# Designing an antibody Fv against a DUF4160 protein

The target is a DUF4160 domain-containing protein from Cytophagales.

Target sequence: MFSSFDGIRIYIYPRDHNPPHFHVYYAEYEALIDIRTLEIIAGNLPGKQAKRVQKWAILLQDELLNEFIRLQQP

Starting Fv, numbered sequentially along each chain: VH: EVQLVESGGGLVQPGRSLRLSCAASGFTFSNSAMHWVRQAPGKGLEWVSGINSLETPIGYADSVKGRFTISRDNAKNSLYLQMNSLRAEDTALYYCAKAGIILKDGKELRTVWGQGTMVTVSS VL: DIQMTQSPSSVSASVGDRVTITCRATQGILNYLAWYQQKPGKAPKLLIYAARFLLSGVPSRFSGSGSGTDFTLTISSLQPEDFATYYCQQTLLASMTFGGGTKVEIK

A model of the two together, with the target as the first chain:
């Protein structure tokens, strides 16, 4: 787990696909968010949680990207 | 269908300003990062600037930093580039672009480019 | 920031030739590399993403390889419609950094 807040759980997985992304879990919802653009590229989230995650993620884009890169390496 | 249409180019003297616009349709503009990419005559592609869906600039090329400002109006589905203190080396065809995304399951959201708007900076 | 260096800057070739274009990044970008084709007066067209995967509709004579810092685009048997300029682009960072381009010209 990369981070957790407000019932939202953020995960970055090894050996994952393009583009660089993180996974978001909130209640029954699951979404993939592009680290570079902060777009939801798969799944869905309620609008409030999506904005909360995007505002959090923009402050941490370098950290998210660095962790994504680290986890893709053997 | 995704469409991007640039406007606002023209012939200007060095030191003057221009404002480029890009009208977007066929997708949820407010959810997408957007970019300006330019190409000088006979030269390669140069990324100029990008802006995320939260209206925060991704960044600027060093050659335009401090002179150009990217912005967007999500209510009007429009992307803008304010170009101040123009120089001869800013002469280029300016493209509006939405970067493509290819997902693991084979779905593709291809990169979309406008036709470009020509900016010529000459005395 | 990541800089992309393409070589050669131009190549003169005949129909049927095998053409190889290389791209080097200043730091590791895993497989986050795209290849574009551009013909005069046209916007760039994406050919390959993730270093090696062809977009639908791209002919199988195009192939991509590499990871990390060194990448290659290969055209196995050049066709008349392949005379164009080719660009690599890193797709790891949010900026759209391009290589300098490789012009493929008829001999």
């Amino acid at each position: 787990m990369f981070s957790s807040f407000d019932g939202i759980r953020i995960y970055i997985y090894p050996r994952d696909h393009n583009p660089p992304h993180f996974h978001v879990y909130y209640a029954e919802y699951e979404a993939l968010i592009d680290i570079r653009t902060l777009e939801i590229i798969a799944g869905n989230l309620p609008g409030k949680q999506a904005k909360r995650v995007q505002k959090w993620a923009i402050l941490l884009q370098d950290e998210l990207l660095n962790e994504f890169i680290r986890l893709q390496q053997p | 269908e995704v469409q991007l249409v640039e406007s606002g180019g023209g012939l200007v003297q060095p030191g003057r300003s221009l404002r480029l616009s890009c009208a977007a349709s066929g997708f949820t503009f407010s959810n997408s990062a957007m970019h300006w990419v330019r190409q000088a005559p006979g030269k390669g592609l140069e990324w100029v600037s990008g802006i995320n869906s939260l209206e925060t600039p991704i960044g600027y090329a060093d050659s335009v930093k401090g002179r150009f400002t990217i912005s967007r109006d999500n209510a009007k589905n429009s992307l803008y580039l304010q170009m101040n203190s123009l120089r001869a080396e800013d002469t280029a065809l300016y493209y509006c672009a939405k970067a493509g995304i290819i997902l693991k399951d084979g779905k593709e959201l291809r990169t979309v480019w406008g036709q470009g708007t020509m900016v010529t900076v000459s005395s | 920031d990541i800089q992309m260096t393409q070589s050669p800057s131009s190549v003169s070739a005949s129909v049927g030739d095998r053409v190889t274009i290389t791209c080097r990044a200043t730091q590791g970008i895993l497989n986050y590399l795209a290849w574009y084709q551009q013909k005069p007066g046209k916007a760039p067209k994406l050919l390959i993403y993730a270093a090696r995967f062809l977009l639908s509709g791209v002919p199988s004579r195009f192939s991509g390889s590499g990871s990390g810092t060194d990448f290659t685009l290969t055209i196995s048997s050049l066709q008349p419609e392949d005379f164009a300029t080719y660009y690599c682009q890193q797709t790891l960072l949010a900026s759209m950094t391009f290589g300098g381009g490789t012009k493929v010209e008829i001999k």

Every structure and every effect on binding described here is a computed prediction, not a measurement.

## Heavy A33Y and L54S

What happens with tyrosine in CDR-H1 and serine in CDR-H2?

Result: The candidate scores below the starting design. Neither antibody is placed reliably on the target, so contacts cannot explain the difference.

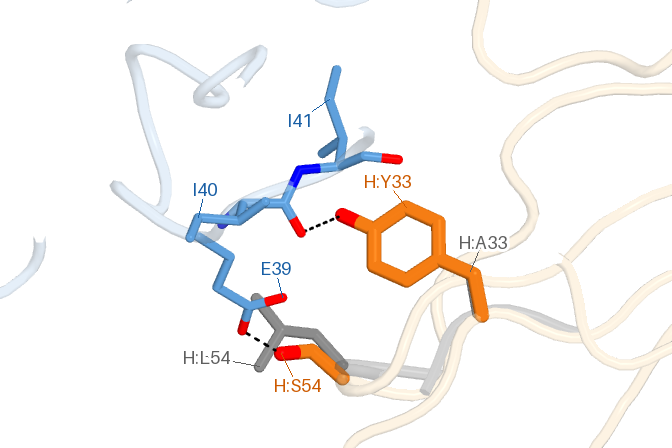
Heavy A33Y and L54S near target Glu39, Ile40 and Ile41, with the old binder laid onto the new pose (old side chains gray, new ones orange, target blue). Throughout, dashed lines are the polar contacts of just the one model drawn; some don't hold up in repeat predictions, and the text doesn't count them.

## Heavy A33T and L54F

How do threonine and phenylalanine fare at the same positions?

Result: Predicted affinity is higher, and this becomes the running best. A defined pose emerges, in which heavy Thr33 rests against target Thr37 and hydrogen-bonds to target Glu39, while heavy Phe54 meets target Leu38 and Gln54. A small hydroxyl side chain suits a carboxylate, and a ring suits leucine, so either substitution could contribute.

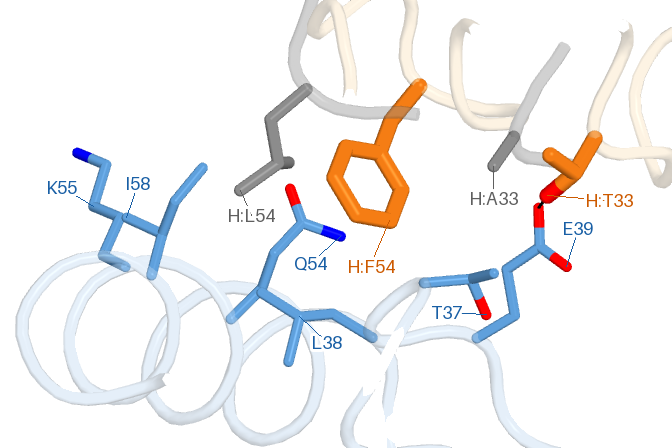
Heavy A33T and L54F with target Thr37, Leu38, Glu39 and Gln54.

## Heavy K104F and light L30I

Can CDR-H3 trade a lysine for a ring while CDR-L1 takes isoleucine?

Result: Computed binding goes down sharply, and the pose becomes uncertain. In the running best, heavy Lys104 lies against target His17 and hydrogen-bonds through its backbone to target Asn18, while light Leu30 contacts target Gln72. Either new shape might disturb that fit.

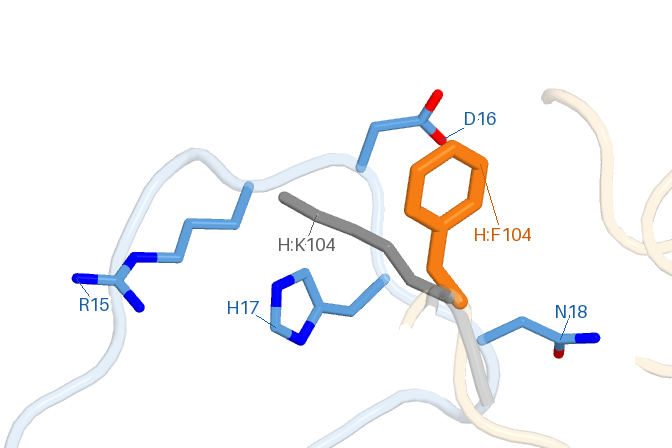
Heavy K104F beside target His17 and Asn18.

## Heavy K104Y and light Y32E

What if that lysine becomes tyrosine, and a CDR-L1 tyrosine becomes glutamate?

Result: The pair is computed to be strongly unfavorable, with no dependable placement. Light Tyr32 ordinarily hydrogen-bonds to the target's Asn18 backbone and nestles against its Asn18, Pro19, Pro20 and Phe68. A charge probably suits this largely nonpolar patch poorly, though heavy Lys104 is lost too.

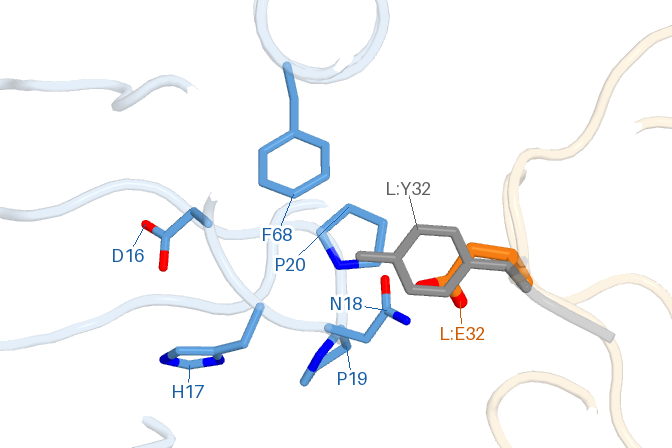
Light Y32E with target Asn18, Pro19, Pro20 and Phe68.

## Heavy S32Y and L103T

What comes of a larger residue in CDR-H1 and a smaller one in CDR-H3?

Result: Predicted affinity is lower, and the binding geometry is unresolved. Heavy Ser32 only grazes target Glu39 beforehand, whereas heavy Leu103 leans on target Ile41. The shorter, more polar threonine may cover that isoleucine less well, or the tyrosine may crowd its neighbors.

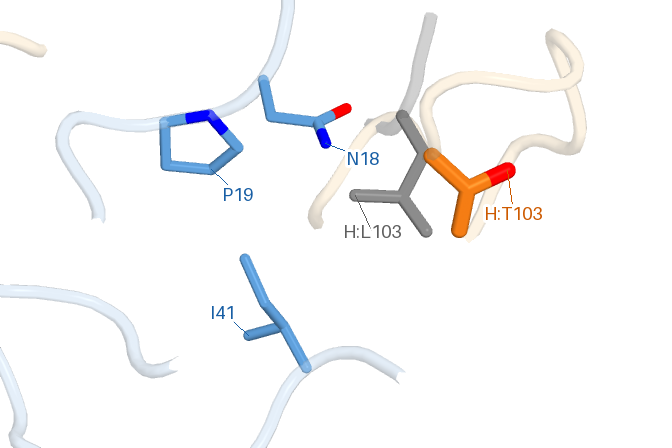
Heavy L103T near target Asn18, Pro19 and Ile41.

## Heavy F54E and light F53V

How does replacing phenylalanines in both CDR-H2 and CDR-L2 play out?

Result: This candidate scores far below the running best and has no settled pose. Light Phe53 only brushes target His17, while heavy Phe54 sits against target Leu38 and Gln54. A carboxylate beside that leucine is a plausible cost, although it is not tested alone.

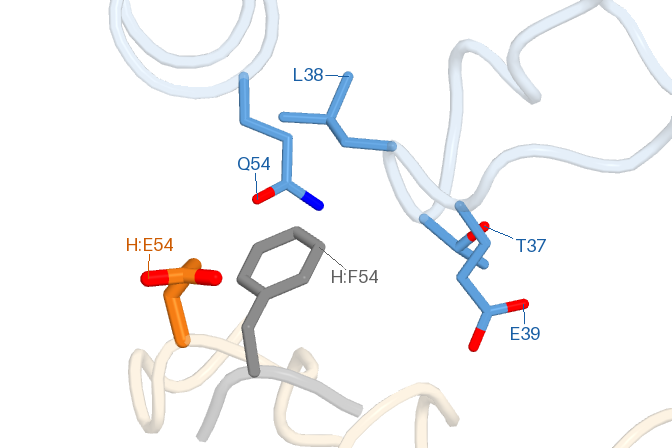
Heavy F54E beside target Leu38, Glu39 and Gln54.

## Heavy N31T and light Y32A

What do threonine in CDR-H1 and alanine in CDR-L1 do?

Result: Computed binding drops steeply, leaving the antibody's position in doubt. Heavy Asn31 has just a glancing contact with target Glu39. The likelier cause is removing light Tyr32, since alanine has neither a ring to cover the target's prolines nor a hydroxyl for hydrogen bonding.

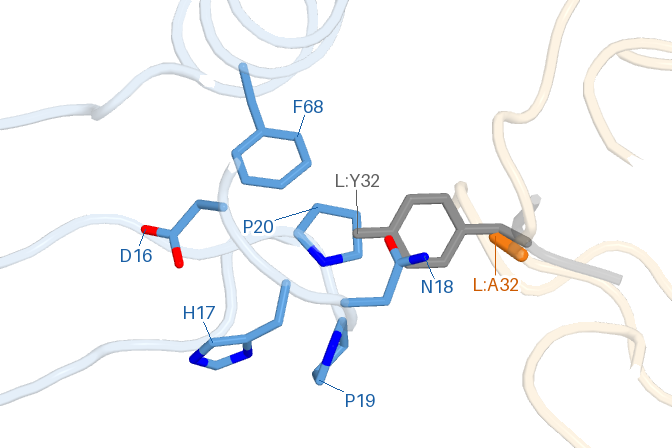
Light Y32A with target Asn18, Pro19, Pro20 and Phe68.

## Light Y49G and A94M

What about glycine in the framework and methionine in CDR-L3?

Result: Predicted affinity is much lower, and no clear pose remains. Light Ala94 fits against target Arg36, where methionine may be too long. Light Tyr49 has no consistent target contact, but glycine there could weaken support for the loops.

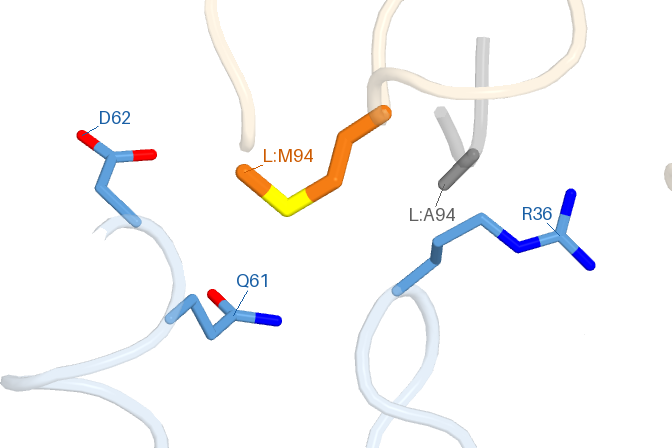
Light A94M near target Arg36, Gln61 and Asp62.

## Heavy I101V and light L92F

Does it help to trim a CDR-H3 side chain and enlarge one in CDR-L3?

Result: The combination is computed to be highly unfavorable and cannot be placed with confidence. In the running best, heavy Ile101 contacts target Ile41 and light Leu92 contacts target Ile69. Both replacements remain hydrophobic, which suggests a problem of shape.

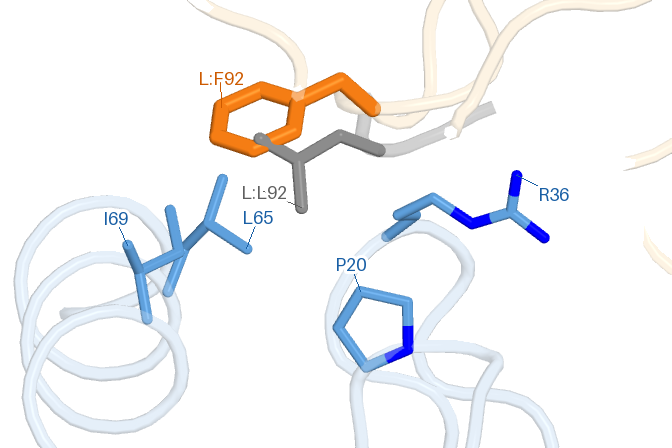
Light L92F with target Pro20, Arg36, Leu65 and Ile69.

## Heavy S53G and light Y32W

Can tryptophan stand in for the CDR-L1 tyrosine, alongside glycine in CDR-H2?

Result: The candidate scores far below the running best, with an unreliable pose. Heavy Ser53 makes only faint contact with target Glu39, though glycine could loosen its loop. Glutamate, alanine and tryptophan at light 32 all accompany large losses, suggesting that tyrosine's particular size and hydroxyl matter.

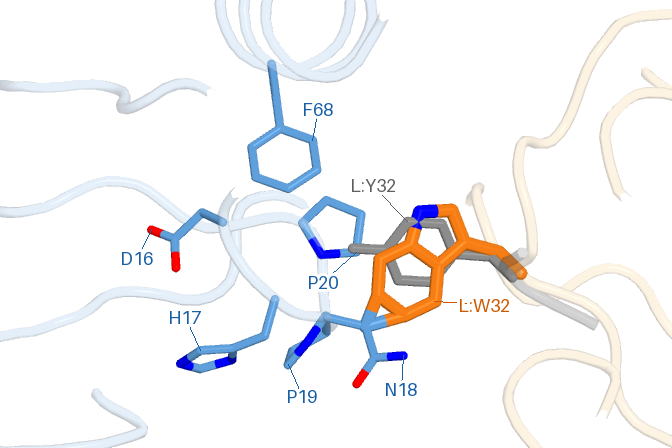
Light Y32W beside target Asn18, Pro19, Pro20 and Phe68.

## Heavy F54L and L103M

What if CDR-H2 regains its leucine while CDR-H3 takes methionine?

Result: Computed binding is about unchanged, so the running best stays. Heavy Leu54 only skims target Leu38, Gln54 and Ile58, while heavy Met103 keeps the contact with target Ile41 and also reaches target Asn18. Both positions may tolerate these nonpolar alternatives, or a loss and a gain may cancel.

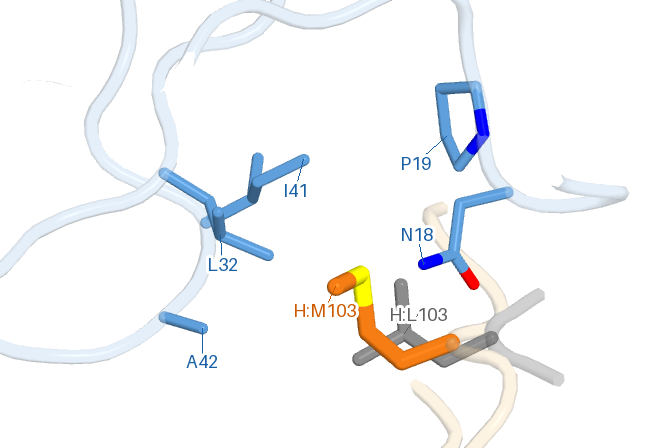
Heavy L103M with target Asn18, Pro19 and Ile41.

## Heavy F54V and K104W

How do valine in CDR-H2 and tryptophan in CDR-H3 compare?

Result: Predicted affinity is far lower, and the new contacts cannot be trusted. Valine may fall short of target Leu38 and Gln54, which heavy Phe54 reaches. Once again, an aromatic replacement for heavy Lys104 accompanies a large loss, hinting that rings fit poorly by target His17.

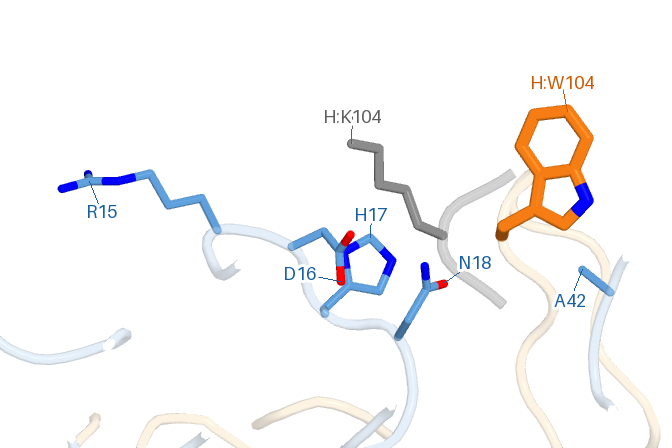
Heavy K104W laid onto the earlier design's pose, near target His17 and Asn18.

## Heavy T56D and light Y49F

What follows from aspartate in CDR-H2 and phenylalanine in the light framework?

Result: Computed binding falls a long way, with no well-defined complex. Heavy Thr56 rests on target Ile58, a hydrophobic helix residue that is probably a poor partner for a charge. Light Tyr49 lacks a steady target contact, so any effect of losing its hydroxyl is unexplained.

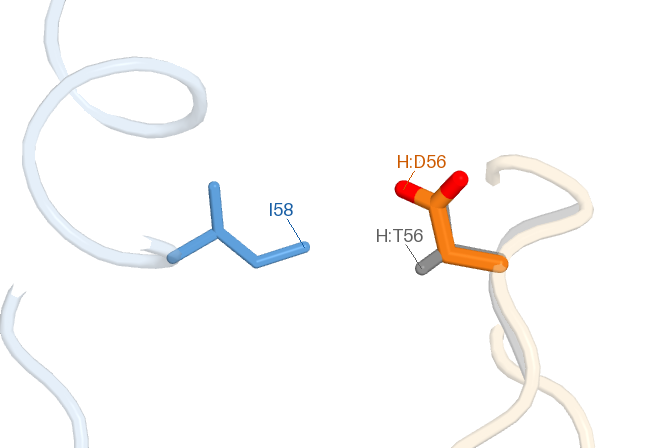
Heavy T56D laid onto the earlier design's pose, beside target Ile58.

## Heavy I58L and I101V

What happens when isoleucines in CDR-H2 and CDR-H3 become leucine and valine?

Result: This candidate scores far above the running best and replaces it. Heavy Leu58 reaches target Thr37, where the isoleucine had no lasting contact. Heavy Val101 retains target Ile41 and adds target Pro19, and heavy Asn52 gains a hydrogen bond to the target's Thr37 backbone.

Subtle changes in shape may let both loops seat better, though the credit cannot be divided. The result also points to light L92F as the likelier problem in the earlier pairing with heavy I101V.

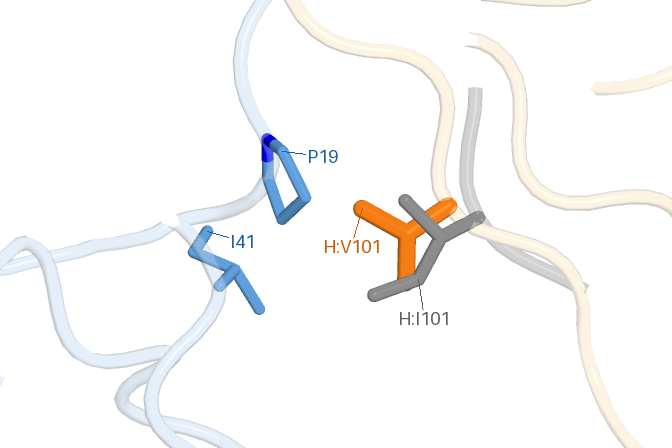
Heavy I101V with target Pro19 and Ile41.

## Heavy T56I and D105G

What is the effect of isoleucine in CDR-H2 and glycine in CDR-H3?

Result: The pair is computed to be favorable and is carried forward. Heavy Thr56 now only grazes target Ile58, whereas heavy Ile56 packs against it, a natural hydrophobic match.

Heavy 105 makes no steady target contact as either residue, but glycine may let its loop adjust. Heavy Leu103 gains contact with target Asn18 and heavy Lys107 hydrogen-bonds to the target's Ile41 backbone, while heavy Val101 loses target Pro19. Either substitution could account for the gain.

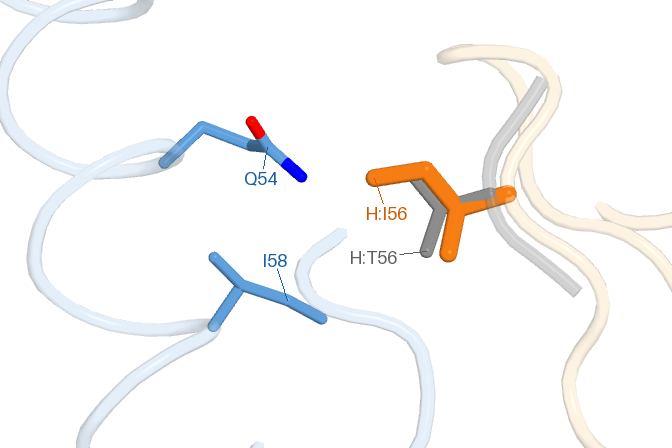
Heavy T56I beside target Gln54 and Ile58.

## Heavy L103P and K107S

How does CDR-H3 respond to proline and serine?

Result: Computed binding goes down. Neither new residue holds the target, so heavy 103 gives up target Asn18, Pro19 and Ile41, and heavy 107 loses its hydrogen bond. Heavy Val101 and light Leu30 also lose packing, and heavy Lys104 loses its backbone hydrogen bond, suggesting a shifted fit. Heavy Asn52 picks up target Glu39 and Gln54, and heavy Phe54 reaches target Ala50, apparently without compensating.

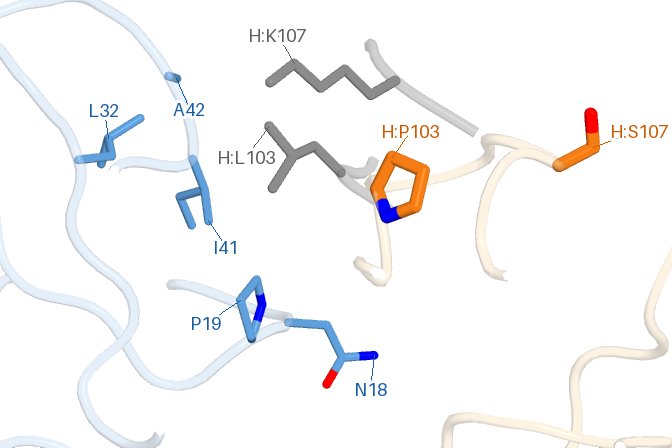
Heavy L103P and K107S near target Asn18, Pro19 and Ile41.

## The final design

The best design carries heavy A33T, L54F, T56I, I58L, I101V and D105G, with the light chain unchanged. Its predicted affinity is far higher than the start's, and its interface is modelled with moderate confidence.

Final sequence: VH: EVQLVESGGGLVQPGRSLRLSCAASGFTFSNSTMHWVRQAPGKGLEWVSGINSFEIPLGYADSVKGRFTISRDNAKNSLYLQMNSLRAEDTALYYCAKAGVILKGGKELRTVWGQGTMVTVSS VL: DIQMTQSPSSVSASVGDRVTITCRATQGILNYLAWYQQKPGKAPKLLIYAARFLLSGVPSRFSGSGSGTDFTLTISSLQPEDFATYYCQQTLLASMTFGGGTKVEIK

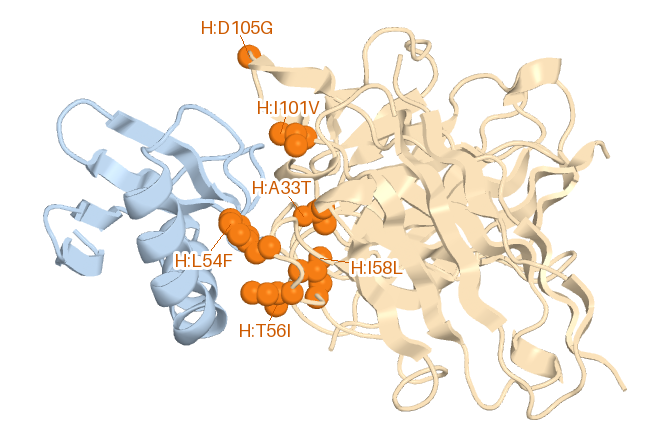
The final complex, with the target pale blue, the binder pale orange and side chains that differ from the start as orange spheres.

## What this target wants from a binder

Because substitutions come in pairs, preferences at single positions are inferences. Around target Thr37 and Glu39, the predictions favor small hydrogen-bonding residues (heavy Thr33, Asn52 and Ser53), flanked by heavy Leu58. The target helix bearing Gln54 and Ile58 suits hydrophobic partners: phenylalanine or perhaps leucine at heavy 54, and isoleucine at heavy 56.

Target Ile41 takes aliphatic cover from heavy Val101 and Leu103, with heavy Lys107 bonding to its backbone. The target loop from His17 to Pro20 pairs with heavy Lys104, light Phe53 and especially light Tyr32. Light Leu30 and Leu92 cover target Ile69, while light Thr91 and Ala94 meet target Arg36.

The predictions argue against acidic residues at heavy 54 or 56, aromatics at heavy 104, threonine or proline at heavy 103, extra bulk at light 92 or 94, and replacing light Tyr32.